# Swaps in an antibody Fv designed against DCN1

The target was Defective in cullin neddylation protein 1 (DCN1) from Yarrowia lipolytica.

Target sequence: MVRSDWRAQEIRRVMTFTGSKEKTARDALEKFDWNVEVAIDHILNTPQVDLSGASKVFDKYRNADSDEIDLDGTIQYITDLGLSLEEPTVLAVAMTAGSPSVGTFTRKPFVEGWAAIGGDTLPAQQKLCRSFAESMTSLNADFQKIYKFTYGFLLQEGQRVLPQETAVDYWRLLLTGKYEHLDKWLSFVTEKYKRNISRDAWNMLYEFMLFQAKDPSLESYDEDGAWPSVIDEYVEFLKE

Starting Fv, numbered sequentially along each chain: VH: QVQLQQSGPRLVRPSQTLSLTCAISGDSVSSDIAAWSWIRQSPSRGLEWLGFTYYRSKWYNKYAVSVESRITVNPDTSRNQFTLQLNSVTPEDTALYYCARLRLITMGVIYFDYWGQGTLVTVSS VL: QSALTQPASVSGSPGQSITISCTGTSSDVGRYNYVHWYQQHPDKAPKVLLDEVSKRPSGVSSRFSGSKSGNTASLTISGLQAEDQADYHCQSADSSSTYVFGGGTKLTVL

Structure prediction before any mutation:
């Protein structure tokens, strides 16, 4: 009795009953602990997403040799979306399309990401980008997702922390006009803290900005709370 | 602070290979947010972009059409530097050579924010 | 490879405004906002002055402004000062992502 043999049979059963492709059947079975009835029910109640439109957009910008959108293709693509290369909305595109790093898109995340939200054509993607830009005008839950995504997007393989210079540049990009005390934070980081930025420090600044908006005097700030030490140091810097 | 320090010969004979090195401090040659470029300047041609190398899970190169048959730009991660090799030089390759960082912000801002000190290379017999 | 067209020289007196043009084609300056301006003092490397037509990097005086119309980008320097005497270069990219510079403009402050 070999595990691979019975899994192949269950995949075929799901495919036969639902009319789905092997990948769809396998993914559902893996998601639901190889329960065939639950996997079938999930597939039958989940809308099928057509990937062909977003795939055609990817084909327009890809490097034929690597099947990736490289730096040159990325620049052309972002320009064709009607975006400035220096606006924060480009990070919403990177998150949506699952870009692994600055200046690169790979096929599967790009196609699946856009198709999931109706970005089936370049004009549809352009319209979605206008919606992204509108949603990025304030500190809200959608913007927080993009803010948190940005840290991992910028982190290079083998790095455990983000270089301070990079963090400063992207804090300026993301937070200008959104955080009243941004200049104070950047001064603190560059003049006092002088260390590279952890993911926790990056993420917790957002939570601190929300806290500070509700308590501008920081009267209720608890140094014994769950704040990372960099935020404790920043609060001390602010009180000087 | 990013600094680019150039080194290499100032005199090269016609038909030989021009080889220059650019050492990087304050950044990594394999940085995901940068591309590393060579640019030259002459009175007759002004500033002329020659090519760059950059790392995105693997190494990529791009070269100006005018030199693409003769140029190689190579990274050296162990020494944190990159090199220019320009084969079969002629007196028209006489120029002030710069290395520069092509800064990338978000998905692709394409300006050169840090430059080396420049190396005047003369191609003459 | 074609350079972007800039006037060879421009002059002005202190306090005046001057404009330096950069003319390309519909496949570069006319198509993309990849128009950057560099200032280069004698014996120094170029330094970015404006990016994406009109954006000023941190530390660049508001006396420097940029615009684009059709295939021509313009750098304007208001309130001209002696320290503005330098060479000015525009840069763009064409549709094949080849990076091109203008021929450069020497600004003389009289």
């Amino acid at each position: 009795m070999v595990r691979s043999d019975w899994r192949a049979q269950e995949i075929r059963r799901v495919m036969t009953f639902t009319g789905s492709k092997e990948k769809t059947a396998r993914d559902a079975l893996e998601k639901f602990d190889w329960n065939v009835e639950v996997a079938i029910d999930h597939i039958l109640n989940t809308p099928q997403v057509d990937l062909s439109g977003a795939s055609k957009v990817f084909d327009k910008y890809r490097n034929a040799d690597s099947d990736e959108i490289d730096l040159d293709g990325t620049i052309q693509y972002i320009t064709d979306l009607g975006l400035s290369l220096e606006e924060p909305t480009v990070l919403a595109v990177a998150m949506t399309a699952g870009s692994p790093s600055v200046g690169t898109f790979t096929r599967k995340p790009f196609v699946e990401g856009w198709a999931a939200i109706g970005g089936d054509t370049l004009p549809a993607q352009q319209k979605l980008c206008r919606s992204f830009a509108e949603s990025m005008t304030s500190l809200n839950a959608d913007f927080q997702k993009i803010y948190k995504f940005t840290y991992g997007f910028l982190l290079q393989e083998g790095q455990r922390v983000l270089p301070q210079e990079t963090a400063v540049d992207y804090w300026r990009l993301l937070l200008t006009g959104k955080y009243e005390h941004l200049d104070k934070w950047l001064s603190f980081v560059t003049e006092k803290y002088k260390r590279n930025i952890s993911r926790d420090a990056w993420n917790m600044l957002y939570e601190f900005m929300l806290f500070q908006a509700k308590d501008p005097s920081l009267e209720s700030y608890d140094e014994d709370g769950a704040w990372p030490s960099v935020i404790d140091e920043y609060v001390e810097f602010l009180k000087e | 602070q990013v600094q680019l320090q150039q080194s290499g010969p100032r005199l090269v004979r016609p038909s030989q290979t021009l080889s220059l090195t650019c050492a990087i401090s304050g950044d990594s040659v394999s940085s995901d947010i940068a591309a590393w470029s060579w640019i030259r300047q002459s009175p007759s041609r002004g500033l002329e972009w020659l090519g760059f190398t950059y790392y995105r899970s693997k190494w990529y190169n791009k070269y100006a059409v005018s030199v693409e048959s003769r140029i190689t730009v190579n990274p050296d991660t162990s020494r944190n530097q990159f090199t220019l090799q320009l084969n079969s030089v002629t007196p028209e390759d006489t120029a002030l050579y710069y290395c520069a960082r092509l800064r990338l912000i978000t998905m692709g801002v394409i300006y050169f924010d840090y430059w080396g000190q420049g190396t005047l290379v003369t191609v003459s017999s | 490879q074609s350079a972007l067209t800039q006037p060879a020289s421009v002059s002005g007196s202190p306090g005046q405004s001057i404009t330096i043009s950069c003319t390309g084609t519909s496949s570069d300056v006319g198509r993309y906002n990849y128009v950057h301006w560099y200032q280069q003092h004698p014996d120094k490397a170029p330094k970015v002055l404006l990016d994406e037509v009109s954006k000023r990097p941190s530390g660049v005086s508001s006396r420097f402004s940029g615009s684009k119309s059709g295939n021509t980008a313009s750098l304007t320097i208001s309130g001209l000062q002696a320290e503005d005497q330098a060479d000015y270069h525009c840069q763009s990219a064409d549709s094949s992502s080849t990076y091109v510079f203008g021929g450069g403009t020497k600004l003389t402050v009289l």

All structures and binding effects described here were predicted by computation, not measured in experiments.

## 1. Heavy Val109 to Ser

For binding the target, heavy Val109 to Ser was predicted to be about neutral. This CDR-H3 valine had only grazed target Leu85, and the polar serine made similarly faint contact with target Leu71, Ile75 and Leu85. Elsewhere, light Arg31 gained a hydrogen bond to target Gln76 while heavy Met107 lost some packing. Valine stayed.

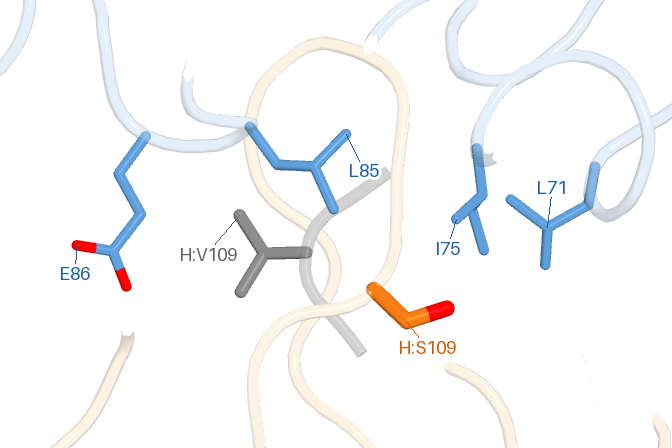
Heavy Val109 to Ser, with the old side chain gray, the new one orange, and target Leu71, Ile75, Leu85 and Glu86 blue. Each close-up shows one of several predicted models, with close polar atoms joined by dashes; the discussion ignores those that don't recur across predictions.

## 2. Heavy Val109 to Phe

When the binder took on heavy Val109 to Phe, the modelled result was little change in binding. The larger ring packed against target Leu71, but heavy Leu104 lost its packing there, so one hydrophobic contact may simply have replaced another. The swap was dropped.

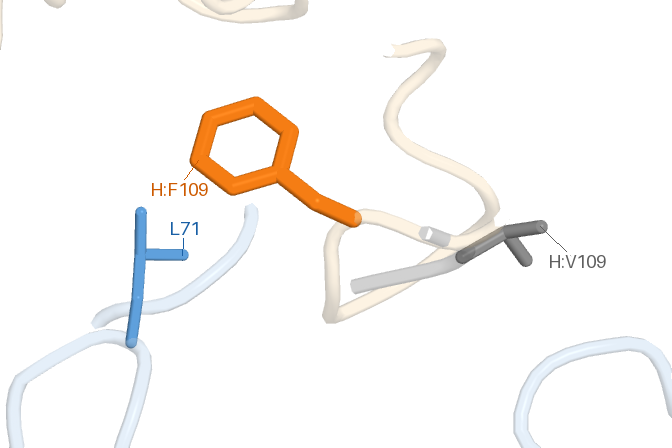
Heavy Val109 to Phe beside target Leu71, with the old binder overlaid on the new pose.

## 3. Heavy Val109 to Gly

Against the best design so far, heavy Val109 to Gly was predicted to give a slightly better binder. Glycine only brushed target Leu85 and Glu86, and light Tyr99 lost its hydrogen bond to target Asp72, so the contacts did not explain the gain. A more flexible backbone may have helped the loop settle. The swap was kept.

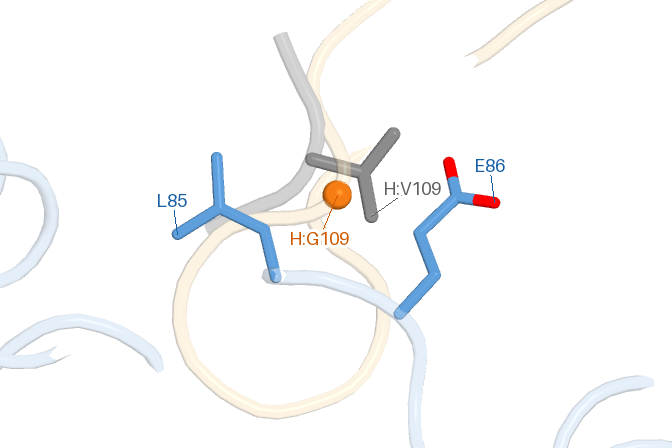
Heavy Val109 to Gly beside target Leu85 and Glu86.

## 4. Light Ala93 to Met

The computed verdict on light Ala93 to Met was improved binding. Alanine at this CDR-L3 position had made no consistent target contact, whereas methionine reached target Ile75. Its long, flexible side chain probably covered hydrophobic surface beyond the reach of a methyl group. This mutant became the best design so far.

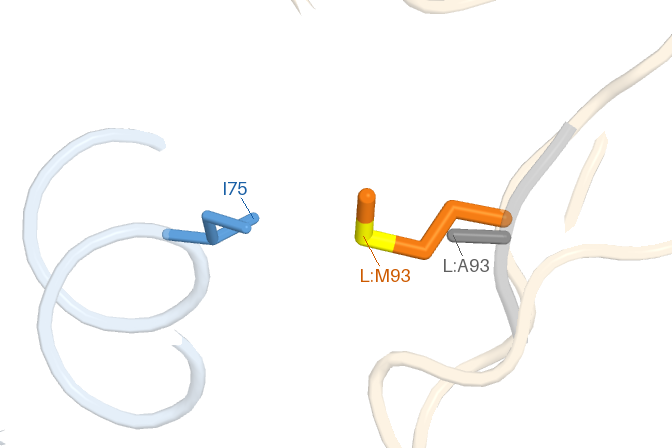
Light Ala93 to Met beside target Ile75.

## 5. Heavy Arg103 to Phe

In the predictions, the heavy Arg103 to Phe mutant seemed to bind about as strongly as the best design so far. The CDR-H3 arginine had formed a salt bridge with target Asp169, which the uncharged ring only skimmed. New packing of heavy Ile105 against target Leu85 and Glu86 may have offset that loss. Arginine stayed.

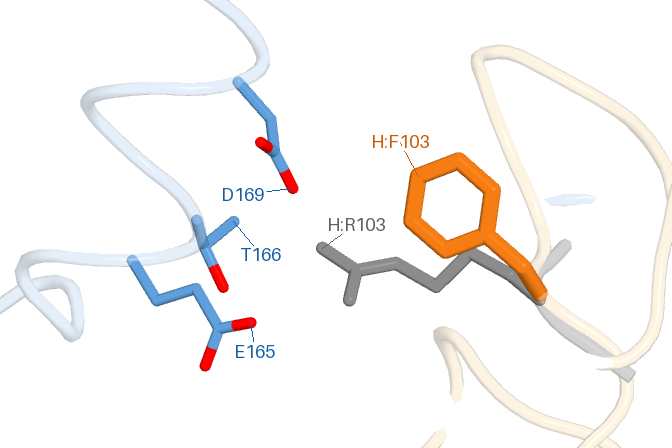
Heavy Arg103 to Phe beside target Glu165, Thr166 and Asp169.

## 6. Heavy Arg103 to Asp

Put briefly, the prediction for heavy Arg103 to Asp was far worse. The salt bridge to target Asp169 disappeared, and aspartate found no lasting contact in its place. Its negative charge was probably repelled by target Glu165 and Asp169. Heavy Ile33 also came away from target Val102 and Thr166. The swap was discarded.

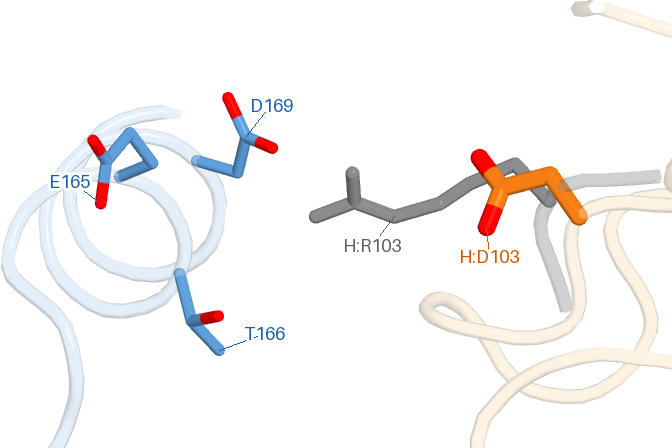
Heavy Arg103 to Asp beside target Glu165, Thr166 and Asp169.

## 7. Light Tyr32 to Gln

As far as predicted binding went, light Tyr32 to Gln was roughly neutral. Glutamine preserved this CDR-L1 position's packing against target Thr79 but not its hydrogen bond to target Gln76, suggesting that the aromatic ring was dispensable. Elsewhere, light Arg31 and light Lys55 lost salt bridges while CDR-H3 gained contacts. Tyrosine was retained.

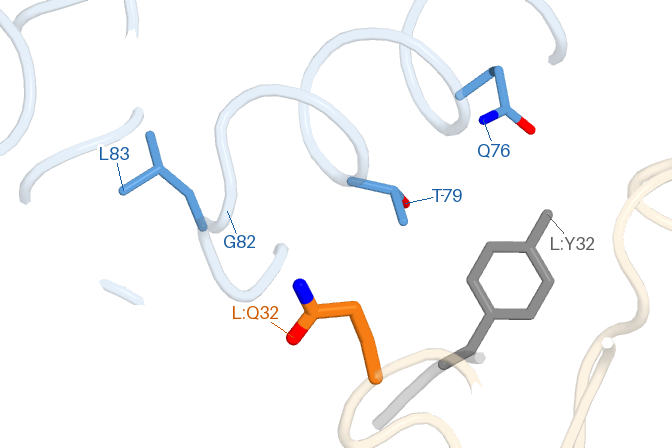
Light Tyr32 to Gln beside target Gln76, Thr79, Gly82 and Leu83.

## 8. Heavy Arg103 to Lys

Giving the binder heavy Arg103 to Lys produced a predicted improvement in binding. Both residues formed a salt bridge with target Asp169, so the contacts left the difference unexplained. Lysine's shorter side chain and compact charged tip may have fitted better against this acidic helix. Lysine was carried forward.

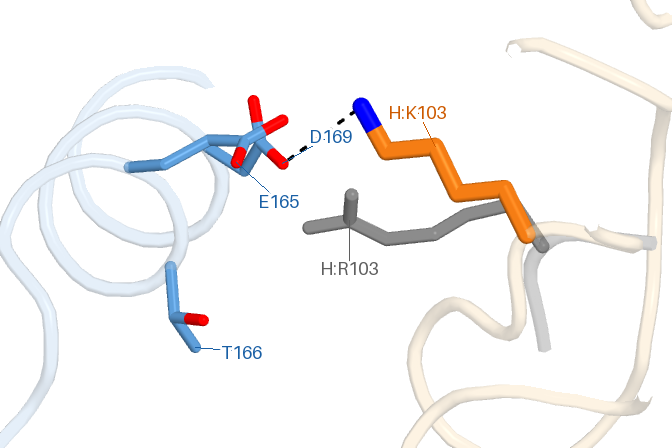
Heavy Arg103 to Lys beside target Glu165, Thr166 and Asp169.

## 9. Heavy Lys103 to Leu

Compared with the best design so far, heavy Lys103 to Leu was predicted to leave a far poorer binder. Leucine could not form the salt bridge and hardly reached target Asp169. Heavy Tyr54, Arg56 and Tyr60 also lost hydrogen bonds to the target. Since uncharged phenylalanine had been tolerated in place of arginine, this wider disruption may have mattered alongside the missing charge. Lysine stayed.

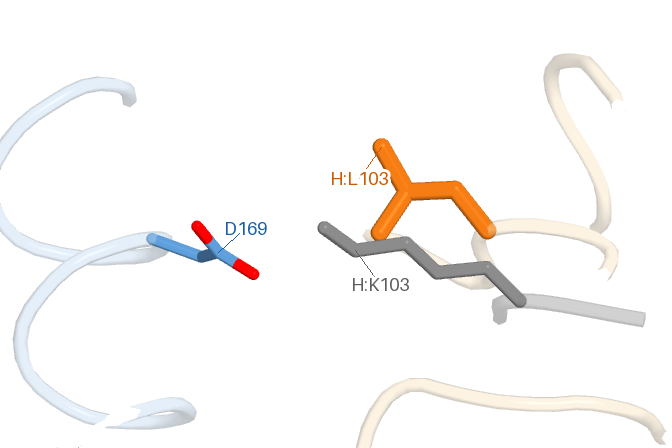
Heavy Lys103 to Leu beside target Asp169.

## 10. Heavy Asp32 to Ser

The modelled verdict on heavy Asp32 to Ser was that binding held about steady. This CDR-H1 position still packed against target Gln156, and serine added a hydrogen bond to the backbone of target Leu154. Among other shifts, heavy Lys103 lost its salt bridge with target Asp169, perhaps cancelling any benefit. The swap was not kept.

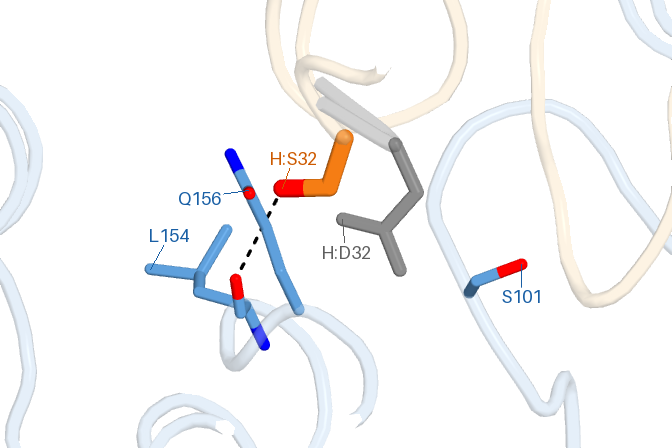
Heavy Asp32 to Ser beside target Ser101, Leu154 and Gln156.

## 11. Heavy Asp32 to Asn

As modelled, the heavy Asp32 to Asn mutant appeared to bind more strongly than the best design so far. Asparagine kept the packing against target Gln156, hydrogen-bonded to it through its own backbone, and also bonded to the backbone of target Leu154 and Leu155. Unlike aspartate, an amide can donate hydrogen bonds to backbone carbonyls, and it reaches farther than serine, which probably suited this target loop. The swap was carried forward.

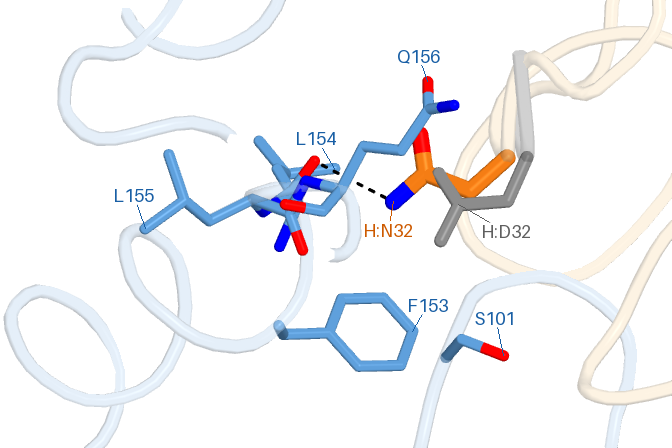
Heavy Asp32 to Asn beside target Ser101, Phe153, Leu154, Leu155 and Gln156.

## 12. Heavy Phe52 to Arg

In short, heavy Phe52 to Arg was predicted to be slightly better. Phenylalanine in CDR-H2 had rested against target Leu71. Arginine preserved that packing and added a salt bridge with target Asp72, its hydrocarbon stem and charged tip apparently matching these neighbouring nonpolar and acidic residues. This mutant became the best design so far.

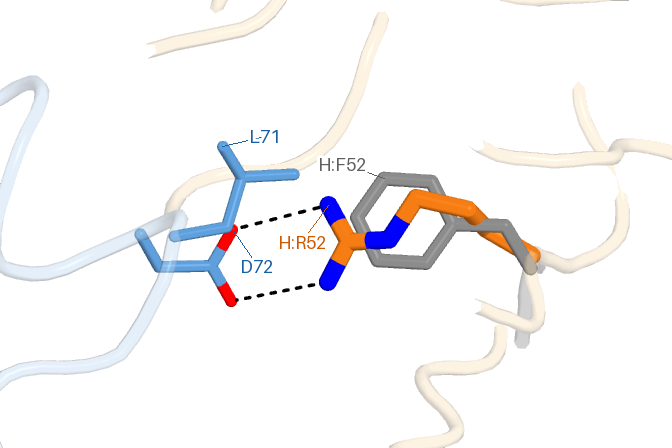
Heavy Phe52 to Arg beside target Leu71 and Asp72.

## 13. Light Tyr34 to Leu

For computed binding, light Tyr34 to Leu was close to neutral. The CDR-L1 tyrosine had packed against target Ile75 and Leu85 and hydrogen-bonded to target Thr79, while leucine kept only the Leu85 packing. Gains elsewhere, including a salt bridge from heavy Arg101 to target Glu165, may have compensated. Tyrosine stayed.

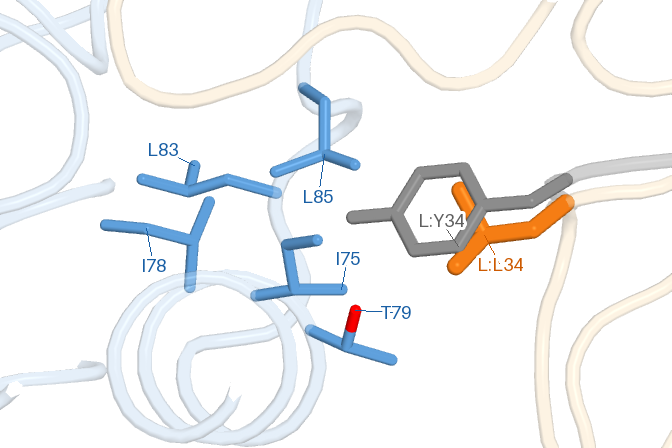
Light Tyr34 to Leu beside target Ile75, Ile78, Thr79, Leu83 and Leu85.

## 14. Light Glu52 to Thr

With light Glu52 to Thr, the expected result was essentially unchanged binding. The CDR-L2 glutamate had hydrogen-bonded to target Ser84 and the backbone of target Leu85, but sat near the like charge of target Glu86. Threonine still packed against Glu86 and shed both the repulsion and the hydrogen bonds, plausibly an even trade. Glutamate was retained.

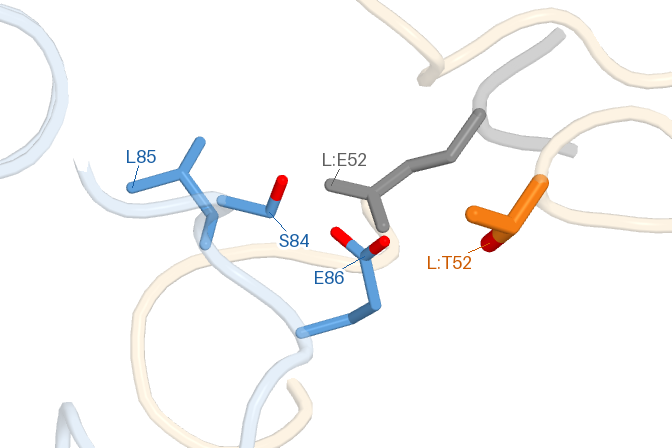
Light Glu52 to Thr beside target Ser84, Leu85 and Glu86.

## 15. Heavy Ile105 to Met

In a word, the prediction for heavy Ile105 to Met was neutral. The CDR-H3 isoleucine had lain against target Tyr170, and methionine extended that packing to target Asp169 and Leu173. Nearby, however, heavy Met107 lost its packing with target Ser99 and its backbone hydrogen bond to target Gly103, which may have balanced the gain. The swap was dropped.

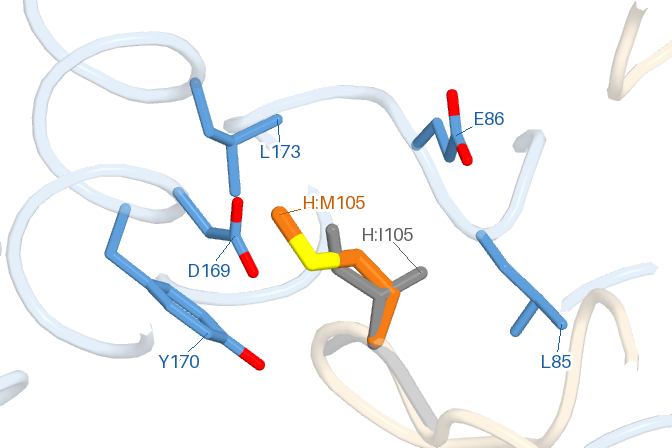
Heavy Ile105 to Met beside target Leu85, Glu86, Asp169, Tyr170 and Leu173.

## The final design

The best design overall was mutant 12, which was predicted to bind far better than the starting Fv. It combined heavy Asp32 to Asn, heavy Phe52 to Arg, heavy Arg103 to Lys, heavy Val109 to Gly and light Ala93 to Met.

Final sequence: VH: QVQLQQSGPRLVRPSQTLSLTCAISGDSVSSNIAAWSWIRQSPSRGLEWLGRTYYRSKWYNKYAVSVESRITVNPDTSRNQFTLQLNSVTPEDTALYYCARLKLITMGGIYFDYWGQGTLVTVSS VL: QSALTQPASVSGSPGQSITISCTGTSSDVGRYNYVHWYQQHPDKAPKVLLDEVSKRPSGVSSRFSGSKSGNTASLTISGLQAEDQADYHCQSMDSSSTYVFGGGTKLTVL

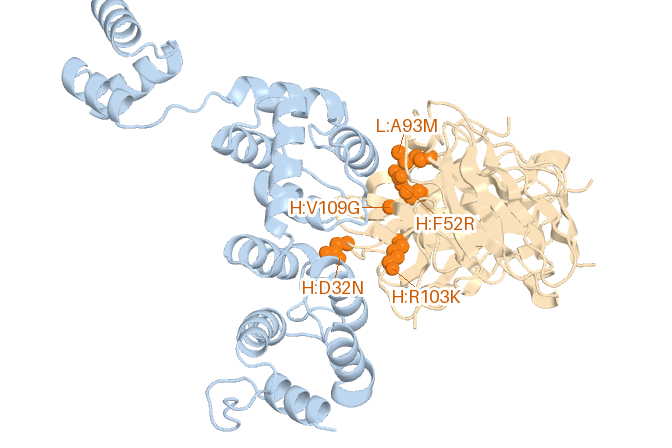
The whole final complex, with the target pale blue, the binder pale orange and side chains that differ from the start as orange spheres.

## What DCN1 wanted from a binder

The confidently modelled final interface centred on CDR-H3. Heavy Met107 nestled among target Val90, Ala94, Phe105 and Phe153, heavy Leu104 and Ile105 covered target Leu71 and Tyr170, and heavy Thr106 bonded to the backbone of target Leu85. Of these binder residues only Ile105 was varied, so their importance was inferred from contacts.

Around that core, the predictions favored lysine at heavy 103 facing target Asp169, an amide at heavy 32 for the backbone of target Leu154 and Leu155, and a long hydrophobic side chain at light 93 against target Ile75. They slightly favored arginine at heavy 52, spanning target Leu71 and Asp72, and glycine at heavy 109.

The clearest things to avoid were aspartate and leucine at heavy 103. The swaps tried at light 32, 34 and 52 were tolerated without gain, and extra packing at heavy 105 or 109 brought no predicted benefit when neighbouring residues lost contacts of their own.